# Shaping a nanobody against a type VI secretion protein

The starting design is a 126-residue nanobody that lays its CDR2 alongside a strand of its target, a type VI secretion protein from Pseudomonadota. Every structure and binding change here is a computer's prediction, not an observation.

Target: MRNGYLAGLFCCLALGLGGCSSLGFGPSVKLQAATLDVVSMANDDTPLAVDFVAVKDPELHKLLLGLPAAKWFEQREQLQRDYPEGIKVWGLELVPGQHLETEDVPIRGESAAGLLVYASYAGPGMHRLSLDTRKKVWLRFESKNMRLMEP

Starting nanobody: DVQLVESGGGLVQAGGSLRVSCAASGRAFDRYNMGWFRQAPGKEREFVAAISNKGKWKYYADSVKGRFTISRDSAKNTVYLQMNSLKPEDTAVYYCAAELGKDPRKLYLIRVFDYWGQGTQVTVSS

The predicted pose of the binder on its target:
Amino acid sequence: MRNGYLAGLFCCLALGLGGCSSLGFGPSVKLQAATLDVVSMANDDTPLAVDFVAVKDPELHKLLLGLPAAKWFEQREQLQRDYPEGIKVWGLELVPGQHLETEDVPIRGESAAGLLVYASYAGPGMHRLSLDTRKKVWLRFESKNMRLMEP
Amino acid sequence: DVQLVESGGGLVQAGGSLRVSCAASGRAFDRYNMGWFRQAPGKEREFVAAISNKGKWKYYADSVKGRFTISRDSAKNTVYLQMNSLKPEDTAVYYCAAELGKDPRKLYLIRVFDYWGQGTQVTVSS
Repeated sequence: MRNGYLAGLFCCLALGLGGCSSLGFGPSVKLQAATLDVVSMANDDTPLAVDFVAVKDPELHKLLLGLPAAKWFEQREQLQRDYPEGIKVWGLELVPGQHLETEDVPIRGESAAGLLVYASYAGPGMHRLSLDTRKKVWLRFESKNMRLMEP
Repeated sequence: DVQLVESGGGLVQAGGSLRVSCAASGRAFDRYNMGWFRQAPGKEREFVAAISNKGKWKYYADSVKGRFTISRDSAKNTVYLQMNSLKPEDTAVYYCAAELGKDPRKLYLIRVFDYWGQGTQVTVSS
């Protein structure tokens, strides 16, 4: 009976060394549809860059949660080079007065600990939201900031 | 090439509803992104709504969002604009437009569209 326990412990250690998580079973982007409406004259009547950012690593997600949009847009190319499998970006350009409904979410199903959205408002503020578990979102891009609207 | 024919325009009271249709012929309908534009007397032609070739992208002008719905029916080679809660400001000639769908990201821009119908008049009485 003592040898059976030792065999069981070696199996557990072998599984731990190999990594138990498979690529298909970790958390992933659930977003499948977005309604994006931009008020007239938003951002001083200038277009907005809007990035949906899937972040694979929980520690990187925590770091990006502290990052204002201005810094994200400044650093996004370097961040994507530094974390080529850890960051996936879906970028849009939205114009004042536009209402877009899309069911084509290119980052759907990507491995992610979190999903963020950044908007390139010229004015002060974080201009960042967390969308982590939502299957559908409604974002209103107001004059100086974006809002996550309730169903 | 694709040929576009609008229909379903008419006179309607404010608060009423109307559906305009655009029948497409010639080439494969399923390859075209489709749009609706309108032109009131003395005004420039303005964007109303657009739908991508596969129907996954829908655009609405701020002035019509929540009131108008664009849809397409591949079996009938037709795009529709359902117009609810109509206002006198909606009075215009409504034009159907098409472009060969490569990129659905800028369908609110008039210059994207290569093919145009002749228009159908919608008049909303006060």

Numbering runs sequentially along each chain, not by an antibody scheme. Binder K56, K58, Y60 and D62 pair backbone to backbone with target E103, E101, H99 and G97. Binder W57 and Y59 rest against target L100. In CDR3, K106 forms a salt bridge with target E93, and Y108 lies against target V95 and Q98.

Each trial modifies the parent, the best design so far.

## The CDR2 strand and the CDR3 loop

Trial 1. True or false: the K58→H/Y59→E variant is predicted to bind less tightly than the parent?

Result: True, far less tightly. No reliable pose emerges. Glutamate puts a charge where a ring covered target Q98 and L100, a plausible cost, though H58 may share the blame.

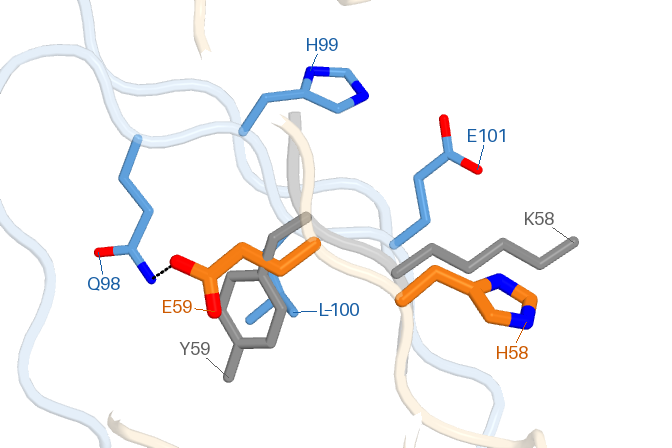
K58→H/Y59→E, with old side chains gray, new ones orange, and target Q98 to E101 blue. In every panel, a dashed line is a polar contact in that particular model; only those that persist from model to model count as bonds in the text.

Trial 2. What do you predict Y59→E/Y108→K does to complex formation?

Result: It is predicted to be strongly disfavoured. Both tyrosines touching target Q98 become charged residues, and the binder cannot be placed with confidence. Lost aromatic packing is a likely cause.

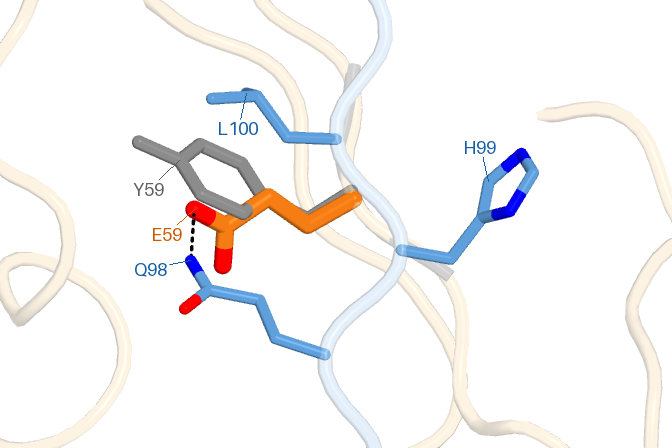
Y59→E beside target Q98, H99 and L100.

Trial 3. Does W57→M/K106→Y do anything to binding at all?

Result: Yes, it strengthens predicted binding, and the variant becomes the parent. M57 keeps tryptophan's packing against target L100, T102 and D104, but loses L92 and the hydrogen bond to D104. Y106 only grazes target E93, giving up the salt bridge. New contacts may compensate: binder K56 leans on target E103, and binder R105 hydrogen-bonds to target G91's backbone.

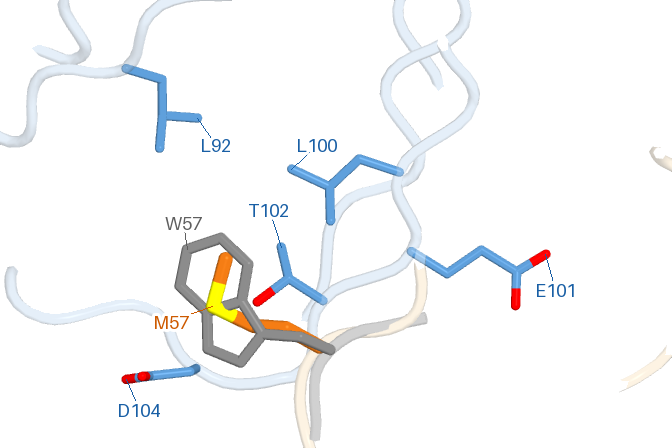
W57→M among target L92, L100, T102 and D104.

Trial 4. Is K58→L/P104→N likely to strengthen binding?

Result: Yes, a gain is predicted, and both replacements are kept. L58 preserves the backbone bond to target E101. Where proline made no lasting contact, binder N104 hydrogen-bonds to target D104. That bond may help, but neither replacement is tested alone.

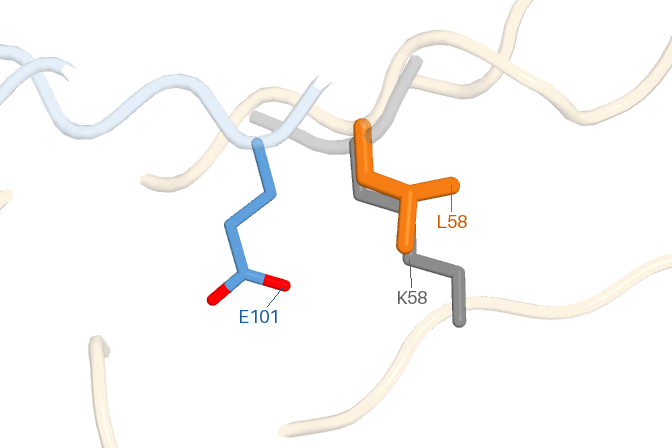
K58→L beside target E101.

Trial 5. True or false: R105→Y/Y106→F is expected to loosen binding?

Result: True, and greatly. In the parent, R105 touches target L92 and Y106 touches target E93. The variant has no dependable pose, so we cannot tell whether losing arginine's flexible, charged chain or tyrosine's hydroxyl matters more.

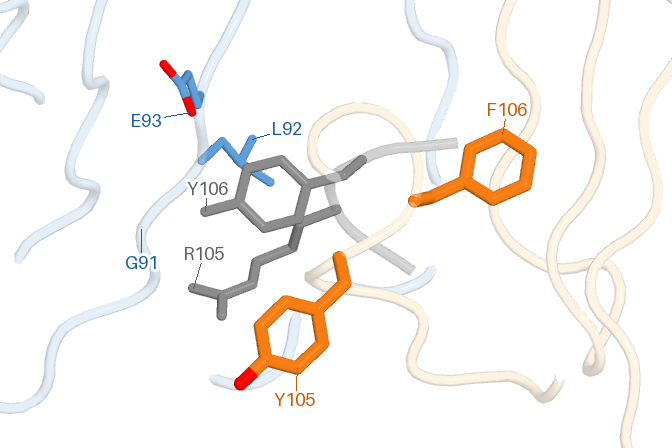
R105→Y/Y106→F laid onto the parent's pose, near target G91, L92 and E93.

## CDR2 beside target L100 to D104

Trial 6. How should K56→S/Y59→W affect complex formation?

Result: It is computed to be heavily disfavoured. W59 still covers target Q98 and L100, but little S56 loses the packing against target E103 and D104 and the backbone bond to E103. CDR3 gains one hydrogen bond while losing two, which suggests that the disturbance spreads.

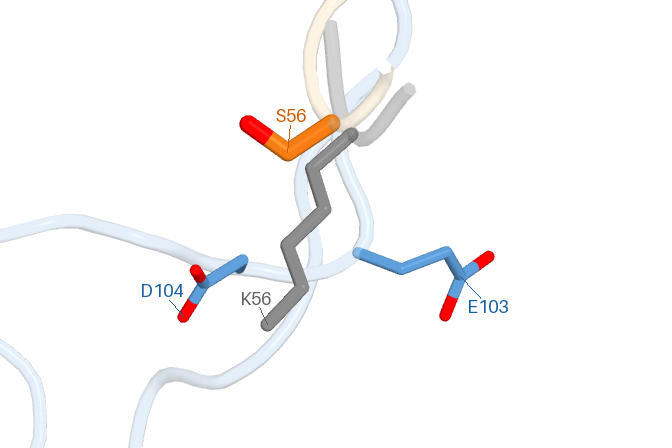
K56→S beside target E103 and D104.

Trial 7. Does M57→W make any difference to binding?

Result: Yes, modelled binding weakens sharply. Methionine's fit against target L100, T102 and D104 gives way to an uncertain pose. The starting design accommodated tryptophan, so the replacements made since may have left the interface less tolerant of a rigid ring.

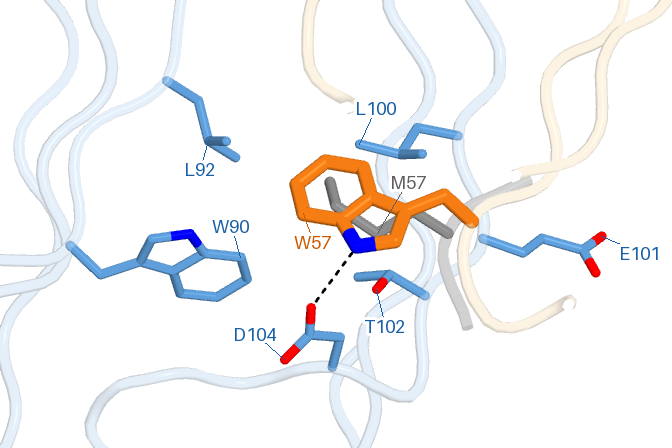
M57→W among target W90, L92, L100 and T102.

Trial 8. Is K56→L likely to tighten binding?

Result: Yes, tighter binding is expected, and L56 joins the parent. Leucine keeps the contacts with target E103 and D104 and drops a hydrogen bond to target T102. The contacts do not explain the gain, though evidently these acidic neighbours do not demand a positive charge here.

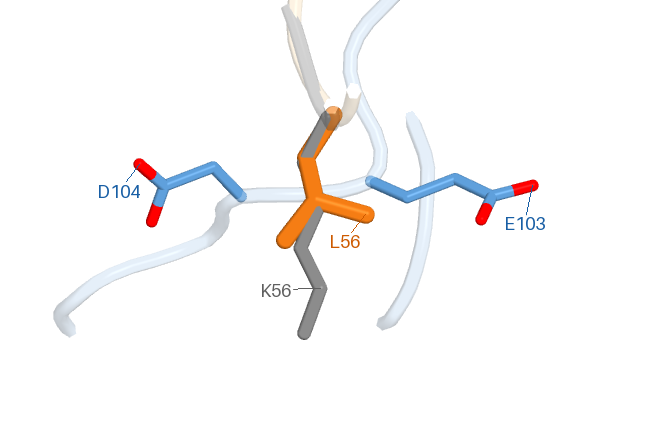
K56→L against target E103 and D104.

## Around target E93 and E101

Trial 9. True or false: Y108→N is predicted to hold the target less tightly than the parent does?

Result: True, by a wide margin. Tyrosine bonds to target E93's backbone and covers target V95 and Q98. Asparagine still hydrogen-bonds to E93 but supplies none of that packing. The binder shifts, separating its M57 from target L100 and its R105 from target L92.

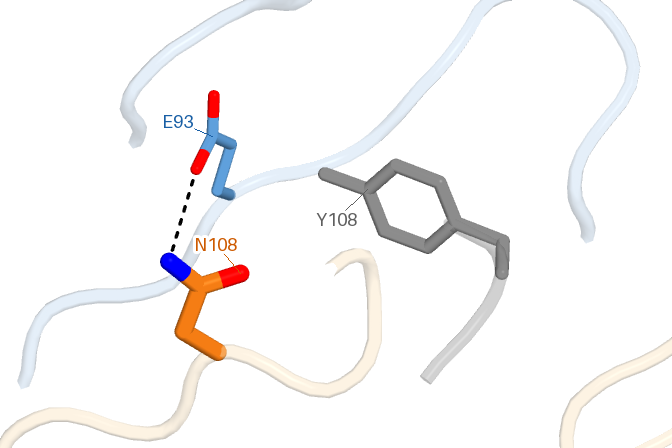
Y108→N near target E93, with the parent laid onto the new pose.

Trial 10. What does L58→R do to complex formation?

Result: It is predicted to leave it about the same, so the parent stays. Arginine keeps the backbone bond to target E101 and adds a salt bridge with it. Charges must shed water to pair, which may cancel the benefit.

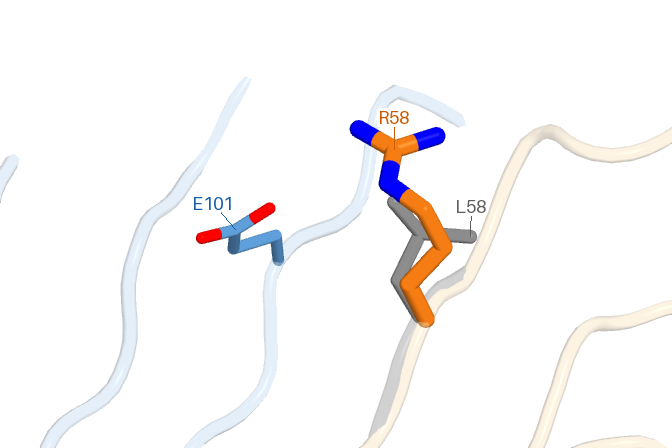
L58→R beside target E101.

Trial 11. Does Y108→M change binding at all?

Result: Yes, it greatly weakens predicted binding. Methionine holds none of tyrosine's contacts, and binder R105 again leaves target L92. With both a polar and a hydrophobic substitute faring badly, this position seems to need tyrosine's combination of ring and hydroxyl.

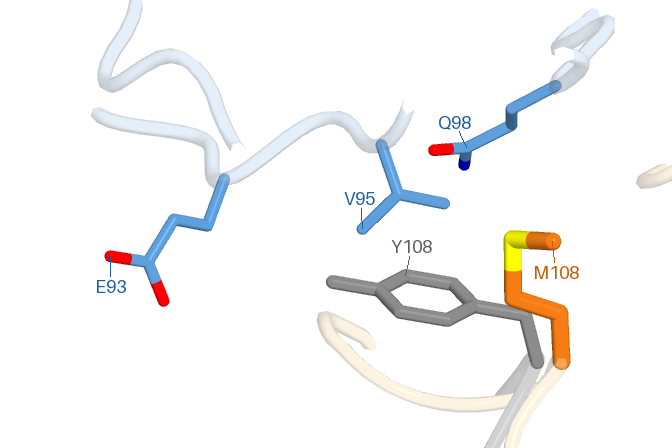
Y108→M near target E93, V95 and Q98.

## The paired strand and its flanks

Trial 12. Is L56→S/L58→N/R105→Y likely to strengthen binding?

Result: No, it is expected to weaken it severely. No credible pose remains. Serine may be too small to replace leucine against target E103 and D104. Both S56 and Y105 appeared in earlier losses, but never alone.

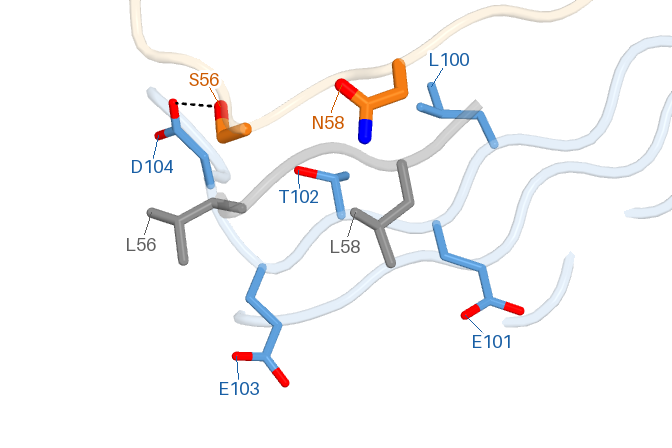
L56→S/L58→N along target L100 to D104.

Trial 13. True or false: L56→K/N104→V lowers predicted affinity?

Result: True, substantially. Lysine recovers the hydrogen bond to target T102, while valine's nonpolar side chain cannot keep asparagine's bond to target D104. Undoing trial 8 probably accounts for part of the loss, and V104 may add to it.

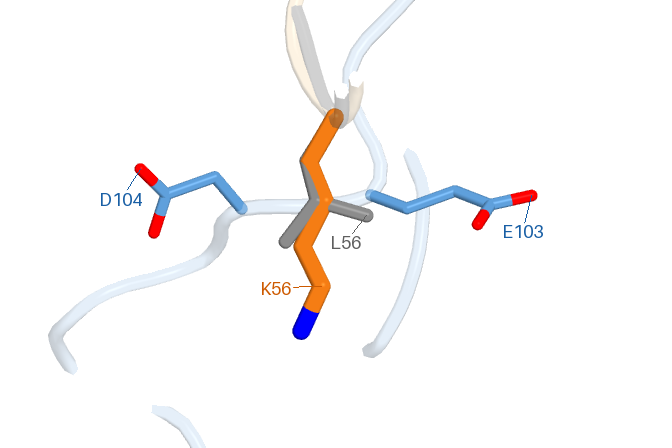
L56→K beside target E103 and D104.

Trial 14. What would you expect of complex formation after L56→Y/M57→N?

Result: It is predicted to be far less favourable. The binder finds no convincing placement. Short, polar asparagine probably covers target L100 poorly, and tyrosine may crowd target E103 and D104.

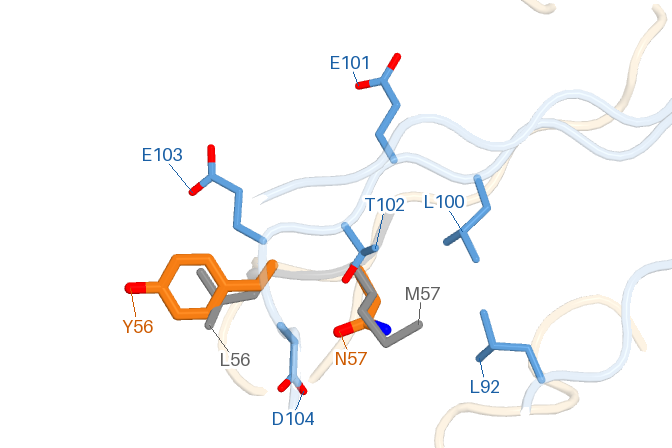
L56→Y/M57→N laid onto the parent's pose, near target L92 and L100 to D104.

Trial 15. Does Y59→R do anything to binding?

Result: Yes, computed binding strengthens, and R59 is carried forward. Arginine retains the packing against target Q98 and L100 and adds hydrogen bonds to Q98 and target E93's backbone. A long stalk with a hydrogen-donating tip seems to suit this spot. Nearby, binder M57 trades target D104 for L92, and binder K65 loses its salt bridge with target D37.

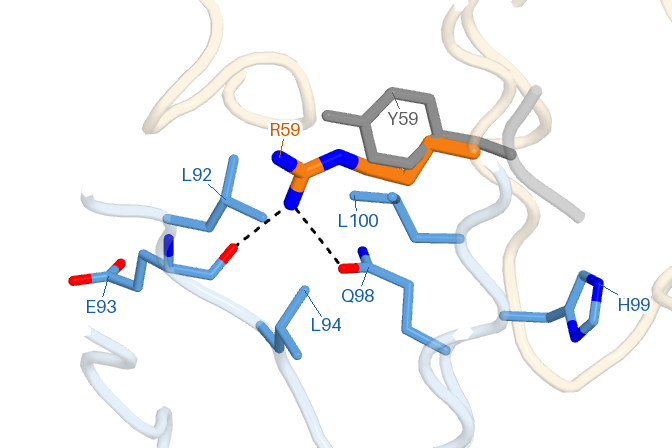
Y59→R among target E93, Q98 and L100.

Trial 16. Is R31→S/L58→R/V112→I likely to improve binding?

Result: Yes, predicted binding improves, and all three enter the parent. R58 forms its salt bridge with target E101, while positions 31 and 112 make no stable contact before or after. Since L58→R alone was neutral in an earlier parent, the bridge cannot simply take the credit.

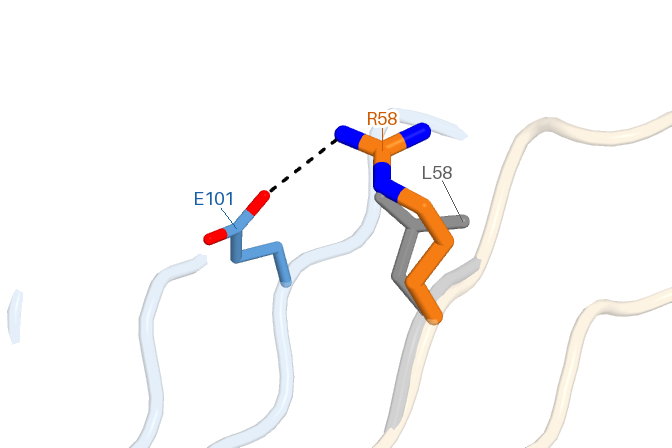
L58→R next to target E101.

Trial 17. True or false: the R105→I/Y108→R variant is modelled as binding less tightly than the parent?

Result: True, much less tightly. By now binder R105 forms a salt bridge with target D51, rests on target G91 and L92, and pairs with target E93's backbone. Isoleucine keeps none of this. R108 gains a salt bridge with E93 but leaves target V95, and the pose moves. One new charge pair apparently cannot repay those losses.

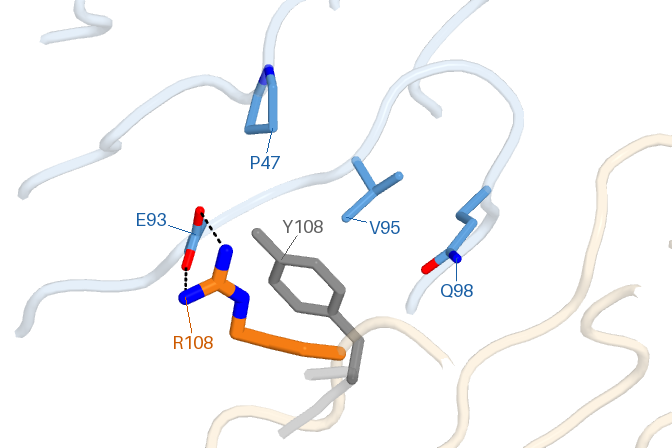
Y108→R near target P47, E93, V95 and Q98.

Trial 18. How does L56→I/R59→D affect complex formation?

Result: It is predicted to be strongly disfavoured. There is no trustworthy pose to inspect. Aspartate lacks arginine's reach and donor groups and may repel target E93, though isoleucine's branching could also hurt.

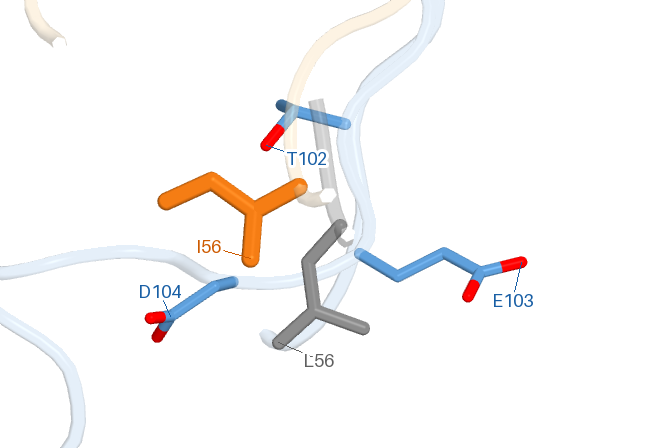
L56→I beside target T102, E103 and D104.

## The whole interface

The best design comes from trial 16 and is predicted to bind far better than the start. It carries R31→S/K56→L/W57→M/K58→R/Y59→R/P104→N/K106→Y/V112→I.

Final nanobody: DVQLVESGGGLVQAGGSLRVSCAASGRAFDSYNMGWFRQAPGKEREFVAAISNKGLMRRYADSVKGRFTISRDSAKNTVYLQMNSLKPEDTAVYYCAAELGKDNRYLYLIRIFDYWGQGTQVTVSS

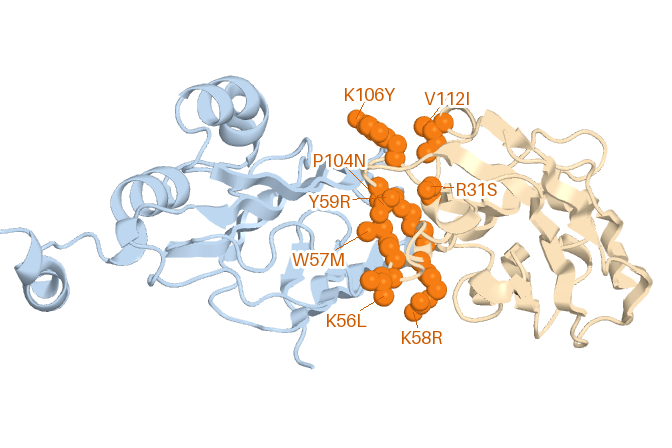
The final complex, with the target pale blue, the binder pale orange and side chains that differ from the start as orange spheres.

What does this target want? The predictions favour a binder strand whose positions 56, 58 and 60 pair with the backbone of target E103, E101 and H99. Along it, they prefer leucine at 56, flexible methionine at 57 over target L92 and L100, and arginine at 59 for both packing and hydrogen bonds. Position 58 accepts leucine or arginine.

In CDR3, they favour tyrosine at 108 against target E93 and V95, and probably arginine at 105 reaching target D51, although that position is never changed alone.

They argue against losing the ring at 108 or restoring tryptophan at 57. Acidic residues at 59 and serine at 56 also look risky, on evidence from combined replacements only. An added salt bridge is no guarantee of better predicted binding, especially when packing is lost with it.